# Mutating a minibinder against a DUF2787 domain-containing protein

The target was a DUF2787 domain-containing protein from Gammaproteobacteria.

Target sequence: MNSVITRYECISLSQNLQSYISALIDLAAVPEHAERIALNFRHSAYHANKKGPHPLEVHLTRLDNSQVWKITTMTSFAFPDDSSSELEVELYFNFNHQWFYQPDIDRCELNRPEVIDLFHSWQRALLKVFRTGGFDSFAISTINRSAQTTA

Starting binder sequence: MDELIKEIISMMKKLIAMPPEEQEKFLEEMEKVIEELAKDKDAKELQIALVLILLKILIQYADKNGFGWFYLPPSKRRTYKKIVEYFKRVLK

The predicted pose of the binder on its target:
Amino acid sequence: MNSVITRYECISLSQNLQSYISALIDLAAVPEHAERIALNFRHSAYHANKKGPHPLEVHLTRLDNSQVWKITTMTSFAFPDDSSSELEVELYFNFNHQWFYQPDIDRCELNRPEVIDLFHSWQRALLKVFRTGGFDSFAISTINRSAQTTA
Amino acid sequence: MDELIKEIISMMKKLIAMPPEEQEKFLEEMEKVIEELAKDKDAKELQIALVLILLKILIQYADKNGFGWFYLPPSKRRTYKKIVEYFKRVLK
């Protein structure tokens, strides 16, 4: 039974969102020696016509050969405008290094009250997407010998 | 100062909810409030705070209207960009 840490200093992951992520790790049958994994969630219509849930990528590290995982980053992607043909980072939460990135403000501290408030609102919206089956494509990959893995 | 931020938040919520053709008047009014707020604050720090507040307002707006953050109508995305451009111009 895999589990995911919910407390990240100034930010808490909801128990319901943790349960969804933990269940997906269980279903993926991740190798016992894998130390880092990436979860990718997509909605095919977003690529086709820019409608629906934006892609989400979650990076996790395993704690001490256990079945307990810590989220290191959560990233959403978006087309920056109606004419764009390429996805760019929309929201980037780095729990390992405690910073936040967004294209219009660049990098700032994760512990800013405004970032904390944004994350809590964002994770509630994300939970609704999971509950309604809004993602129609899922991929899990391991991050092994290189920081650069092709998805 | 808290009062000026509350006023800007209220104006942003109205801008998000109104049709695009009605937005110019509110942007002009919001500019005056932002200029007053900026008199004793670092412009870069204020810009960061206002954009983060706007993003939260957009997520809450989408949630209340059944869209979810990950689907916004194009007009609301354009409204977001318009407001951000305004912040950058006013807070140079």

All structures and binding effects described here were predicted by computation, not measured.

## I59P+W69R+V84A

This variant was predicted to bind far more weakly than the parent sequence, meaning the best design so far. Binder I59, in helix 3, had rested on target S121 and W122, whereas proline made no lasting contact. In the binder's loop, W69R exchanged packing on target E90 and W122 for A125, while A84 in helix 4 still met target D104. Losing two hydrophobic partners of target W122 plausibly explained the drop.

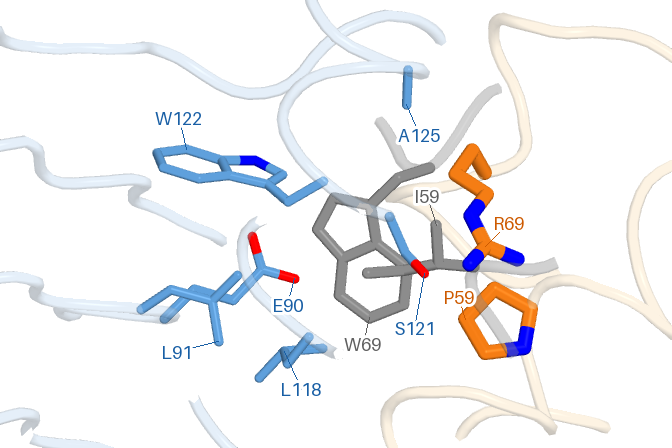
W69R and I59P near target E90, S121, W122 and A125, with old side chains gray, new ones orange and target residues blue. Dashes in these pictures mark polar contacts in a single prediction; the text counts only contacts that most of the models share.

## F70V+R77M+R78H

The predicted result was essentially unchanged binding. Binder loop residue F70 had hydrogen-bonded to target H54 and packed against P53, H54, W122, L126 and V129; valine kept only the H54 packing. In helix 4, R78H gave up a salt bridge to target D82, and position 77 stayed peripheral. The contacts did not explain why these losses cost so little.

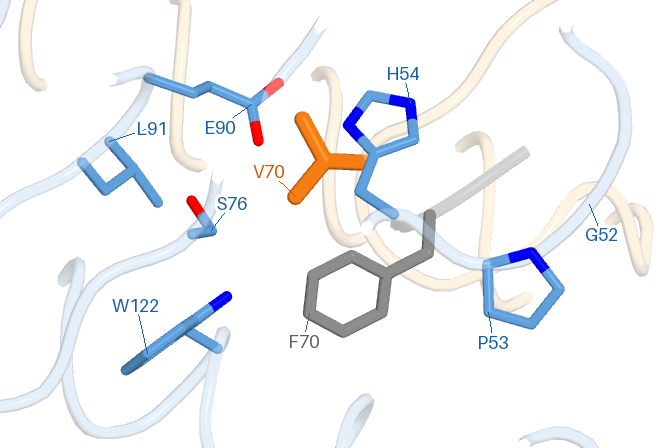
F70V near target P53, H54 and W122.

## E45D+L55N+K56R+Y80F

Applied to the parent sequence, these mutations were roughly neutral for computed binding. In binder helix 3, D45 preserved the salt bridge to target R112, and N55 retained contact with target L118 but not Q102. Binder R56 lay against target D117 and L118 without the lysine's salt bridge. Removing the hydroxyl of binder Y80 eliminated its hydrogen bonds to target Q102 and D104, which therefore seemed dispensable.

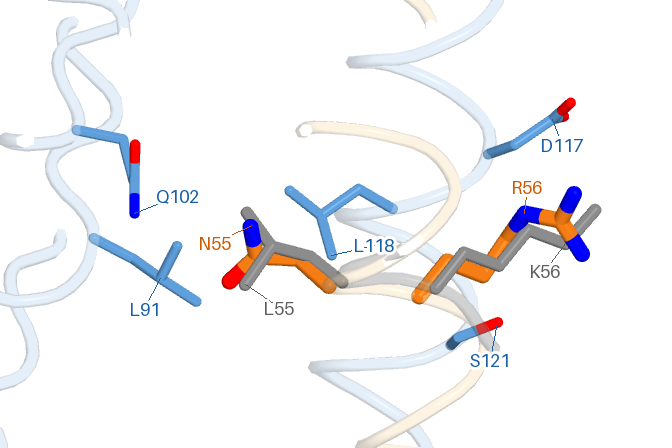
K56R and L55N near target Q102, D117 and L118.

## E45G+L55F+V84I

Against the parent sequence, this variant about tied on predicted affinity. Binder G45 could not form a salt bridge, but its backbone hydrogen-bonded to target R112. The larger F55 added target L91 to the leucine's partners, Q102 and L118. Binder I84 stayed on target D104, although binder Y80 lost its hold on Q102 and D104. Gains and losses may have cancelled.

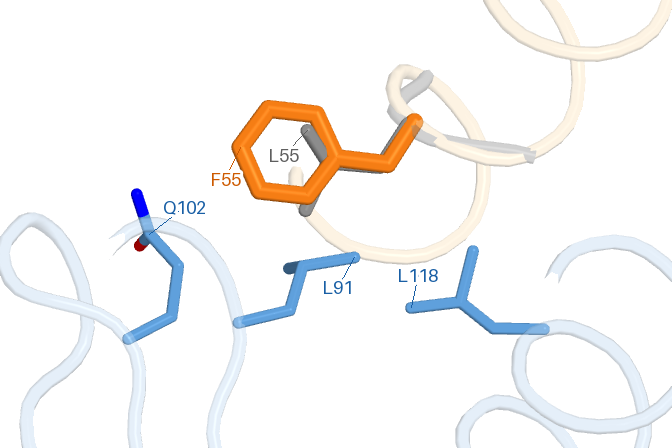
L55F near target L91, Q102 and L118.

## A49T+I53P+D63E

Modelled affinity after these helix 3 mutations stood about level with that of the parent sequence. Binder T49 only grazed target E114, where alanine had packed, and D63E lost the salt bridge to target K128. Position 53 hardly reached the target as either isoleucine or proline, which may be why a helix-disrupting residue was tolerated there.

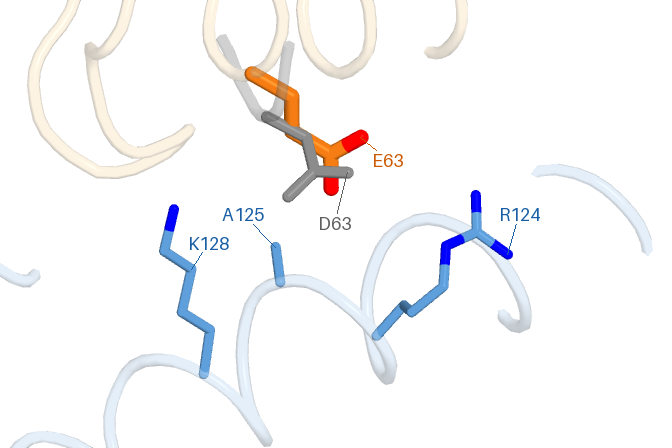
D63E near target R124, A125 and K128.

## I48Y+L52G+K56S+R77E

For this variant, binding was expected to be much weaker than the parent sequence's. Binder L52 had filled a largely hydrophobic patch formed by target F100, I105, E114 and V115, and glycine left it vacant, a likely contributor. Binder Y48 kept the isoleucine's partners, target I105, C108 and R112. K56S removed the salt bridge to target D117, and R77E put a negative charge near the similarly charged target D82.

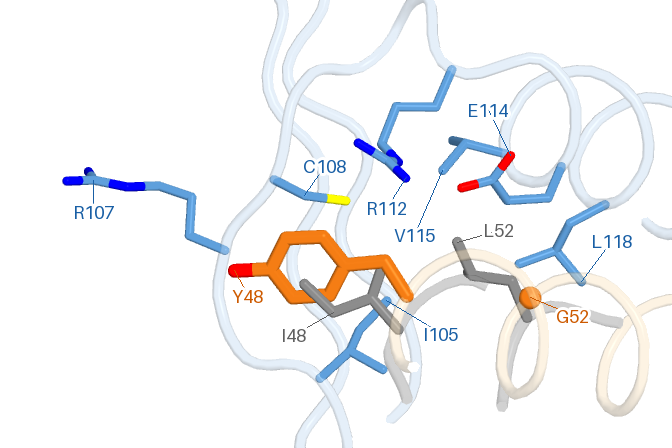
I48Y and L52G near target I105, C108, R112, E114 and V115.

## A49R+L52Y+F70L

In the prediction, these mutations rendered the binder far less potent at binding than the parent sequence. Binder Y52 left target F100, I105 and V115, lying instead on E114, D117 and L118 and hydrogen-bonding to D117. Binder R49 scarcely met target E114, and L70 held only target H54. Since a similar retreat had been tolerated with F70V, the uncovered hydrophobic patch was the likelier cause.

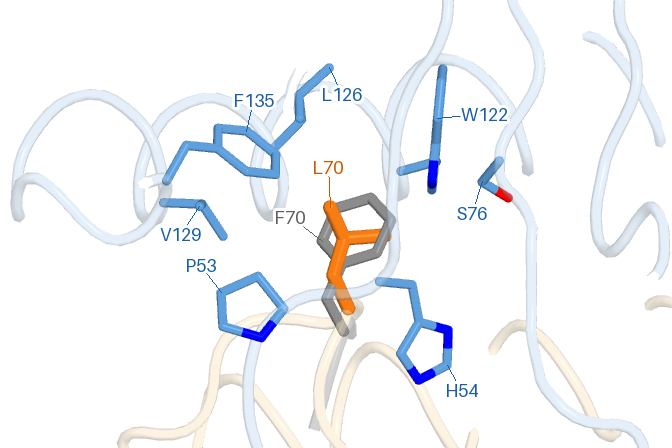
F70L near target P53, H54, W122, L126 and V129.

## L52F+F70Y+K81R

The computed result was poorer binding. Binder F52 kept the leucine's partners and added target C108, but binder I48 lost target C108 and R112, and binder L55 lost target L118. The ring may thus have unsettled its neighbors. Binder Y70 retained most of the phenylalanine's packing, apart from target V129, and R81 in helix 4 preserved the salt bridge to target D104.

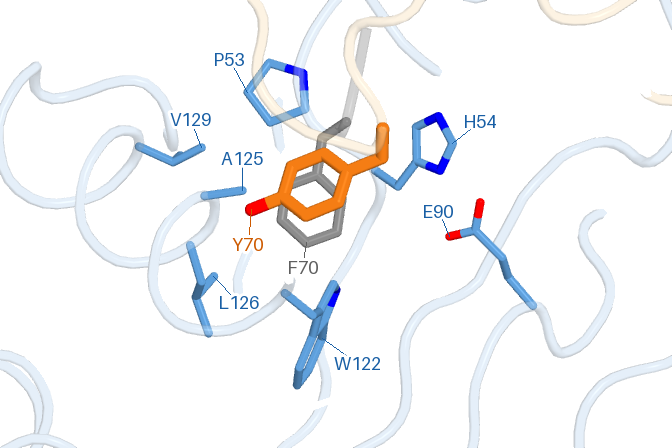
F70Y near target P53, H54, W122 and L126.

## K41E+L55H+D63E+Y71D

Applied to the parent sequence, this set was predicted to leave binding much the same. Binder H55 packed against target L91 and L118 and hydrogen-bonded to Q102, suiting a site of mixed polarity. In the binder's loop, Y71D traded packing on target K51 and G52 for a hydrogen bond to the G52 backbone. D63E again lost the bridge to target K128, and binder position 41 made no stable contact before or after.

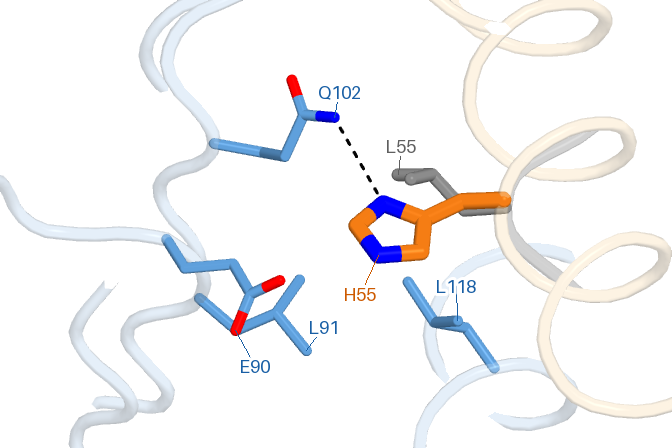
L55H near target L91, Q102 and L118.

## A49M+L52W+Y71R

This variant roughly tied with the parent sequence on modelled affinity. Binder W52 covered the leucine's whole patch and reached target L118, perhaps offsetting binder I48's loss of target I105 and C108. Size alone therefore could not explain the earlier results at position 52. Binder M49 lost the alanine's contact with target E114, and Y71R shifted the packing to target P53.

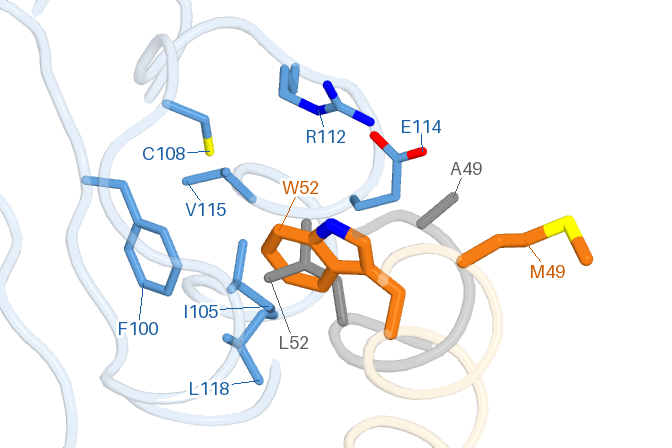
L52W and A49M near target F100, I105, E114, V115 and L118.

## F70K+Y71D+R77K

Predicted affinity after these mutations stood near that of the parent sequence. Binder K70 kept packing and a backbone hydrogen bond with target H54 but left the surrounding hydrophobic residues. Binder D71 again hydrogen-bonded to the backbone of target G52, and K77 made no lasting contact. Apparently neither aromatic ring in this pair of loop positions was essential.

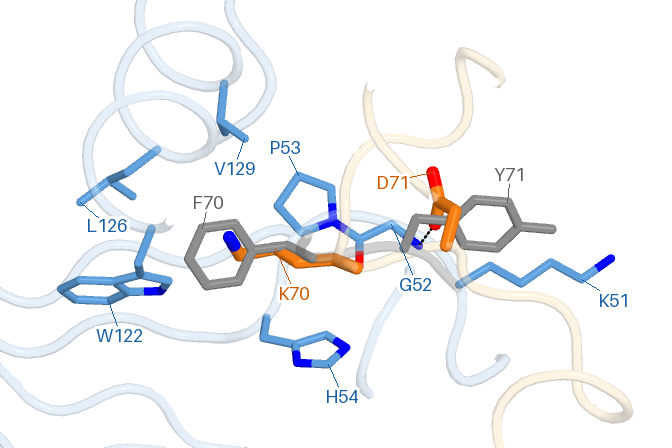
F70K and Y71D near target G52, P53 and H54.

## Q47I+L52M+K56P+R77Y

Here, binding was expected to be far weaker than the parent sequence's. Binder M52 gained target L118 but lost I105, while P56 gave up the lysine's contact with target D117. Proline lacks a backbone hydrogen-bond donor and may have distorted the contacting stretch of helix 3, as binder L55 also lost target Q102 and binder I59 lost target W122. Binder I47 remained marginal, and Y77 settled on target P80.

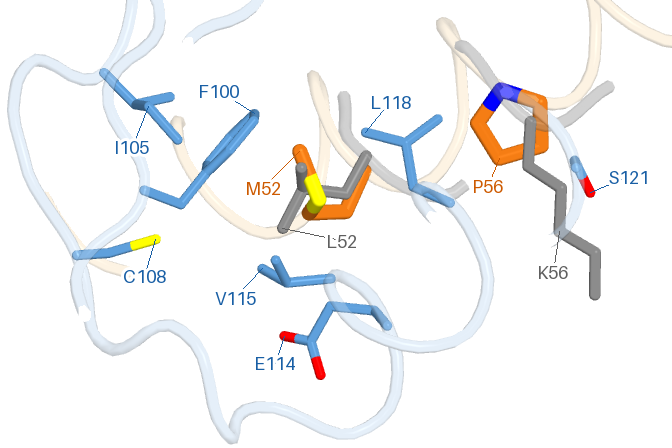
L52M and K56P near target F100, I105, E114, V115 and L118.

## Q47N+K56E+K88E

These mutations left the binder about as potent at binding as the parent sequence, according to the prediction. The charge reversals removed salt bridges from binder position 56 to target D117 and from position 88, in helix 4, to target D104. Binder E56 hydrogen-bonded to target S121 instead, and N47 stayed at the fringe. Such ion pairs compete with water and may have contributed little.

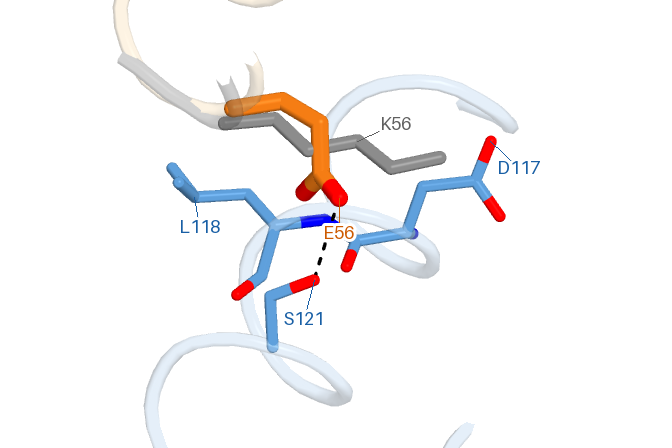
K56E near target D117, L118 and S121.

## K56T+F70Y+K88R

The predicted result was improved binding, and this variant became the parent sequence. Binder T56 exchanged the bridge to target D117 for packing on L118, and Y70 lay against target G52, P53, H54 and V129. Binder R88, whose side chain offers more hydrogen-bond donors than lysine, kept the bridge to target D104 and also bonded to its backbone. Binder I53 and Q60 newly engaged target E114 and S121, respectively. No single mutation could be credited, and F70Y had already appeared in a variant predicted to be weaker.

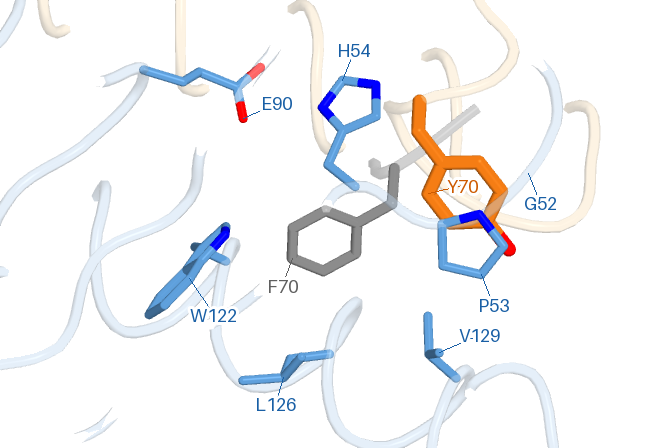
F70Y near target G52, P53, H54 and V129.

## I48Y+A49Y+L52M+W69K

Applied to the new parent sequence, these mutations strongly disfavored computed binding. Binder Y48, Y49 and M52 kept their predecessors' partners around target I105 and E114, so lost packing at those positions offered no explanation. W69K, however, left target W122 for P53. As with W69R, replacing the broad aromatic ring with a flexible, charged chain may have been costly, although I48Y and L52M had also accompanied large predicted losses.

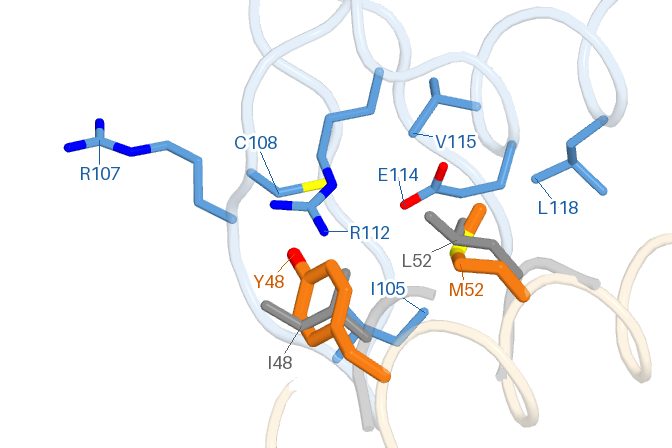
L52M and I48Y near target I105, C108, R112, E114 and V115.

## Q47K+A49S+D63E+P74R

This variant won on predicted affinity and replaced the parent sequence. Binder S49 kept the alanine's packing on target E114 and added hydrogen bonds to R112 and E114, as befitted a small hydroxyl beside charged residues. P74R, in helix 4, turned a position without stable contact into a salt bridge to target D82. Binder E63 this time kept the bridge to target K128 and packed on A125, while K47 only brushed target I105. The new polar contacts plausibly helped, though none was tested alone.

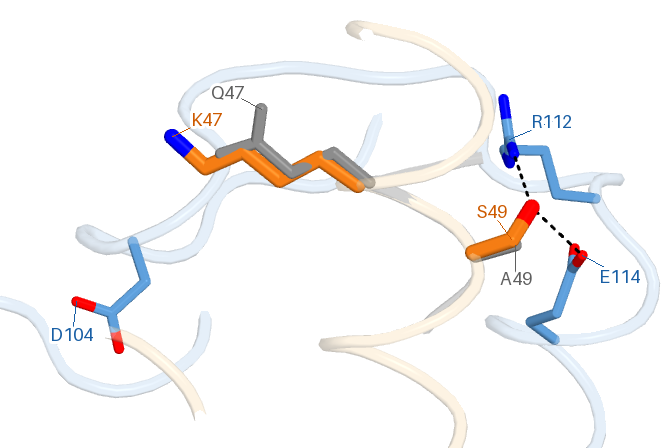
A49S and Q47K near target D104, R112 and E114.

## E45L+V51A+E63A

Modelled affinity after these helix 3 mutations stood far below that of the parent sequence. Binder L45 and A63 lost the salt bridges to target R112 and K128, respectively, and A51 offered target I105 less hydrophobic surface than valine had. Binder Y80 also lost its hydrogen bonds to target Q102 and D104. Each of these polar contacts had been lost before at little predicted cost, so their combined loss or the smaller residue at 51 may have been responsible.

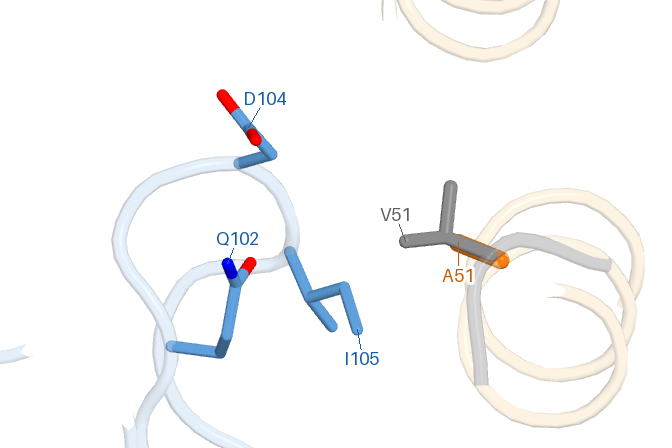
V51A near target Q102, D104 and I105.

## What the predictions favored

The best design carried Q47K+A49S+K56T+D63E+F70Y+P74R+K88R. It was predicted, with a confidently modelled interface, to bind better than the starting binder.

Final binder sequence: MDELIKEIISMMKKLIAMPPEEQEKFLEEMEKVIEELAKDKDAKELKISLVLILLTILIQYAEKNGFGWYYLPRSKRRTYKKIVEYFRRVLK

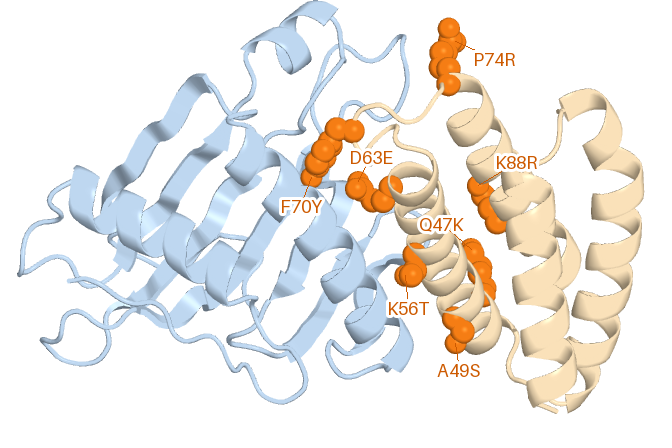
The final complex, with the target pale blue, the binder pale orange and side chains differing from the start as orange spheres.

The predictions favored a hydrophobic face on binder helix 3: I48 and V51 against target I105, L52 on the patch around target F100 and V115, and I59 against target W122. Leucine was the safest choice at 52, where only tryptophan appeared in a variant that matched it. Tryptophan was also preferred at binder loop position 69. Binder positions 55, 70 and 71 accepted varied chemistry, though the best design held leucine and two tyrosines there.

Around this core, the predictions favored serine at binder position 49 beside target R112 and E114, acidic residues at 45 and 63 facing target R112 and K128, and arginine at 74 facing target D82. Threonine at binder position 56 and arginine at 88 accompanied a predicted gain, but neither kept a steady contact in the final model.

The changes to avoid, all inferred from combined mutations, were proline at binder positions 56 or 59, tyrosine at 48, glycine, tyrosine, methionine or phenylalanine at 52, a basic residue at 69, and removing both acidic side chains at 45 and 63 while shrinking V51.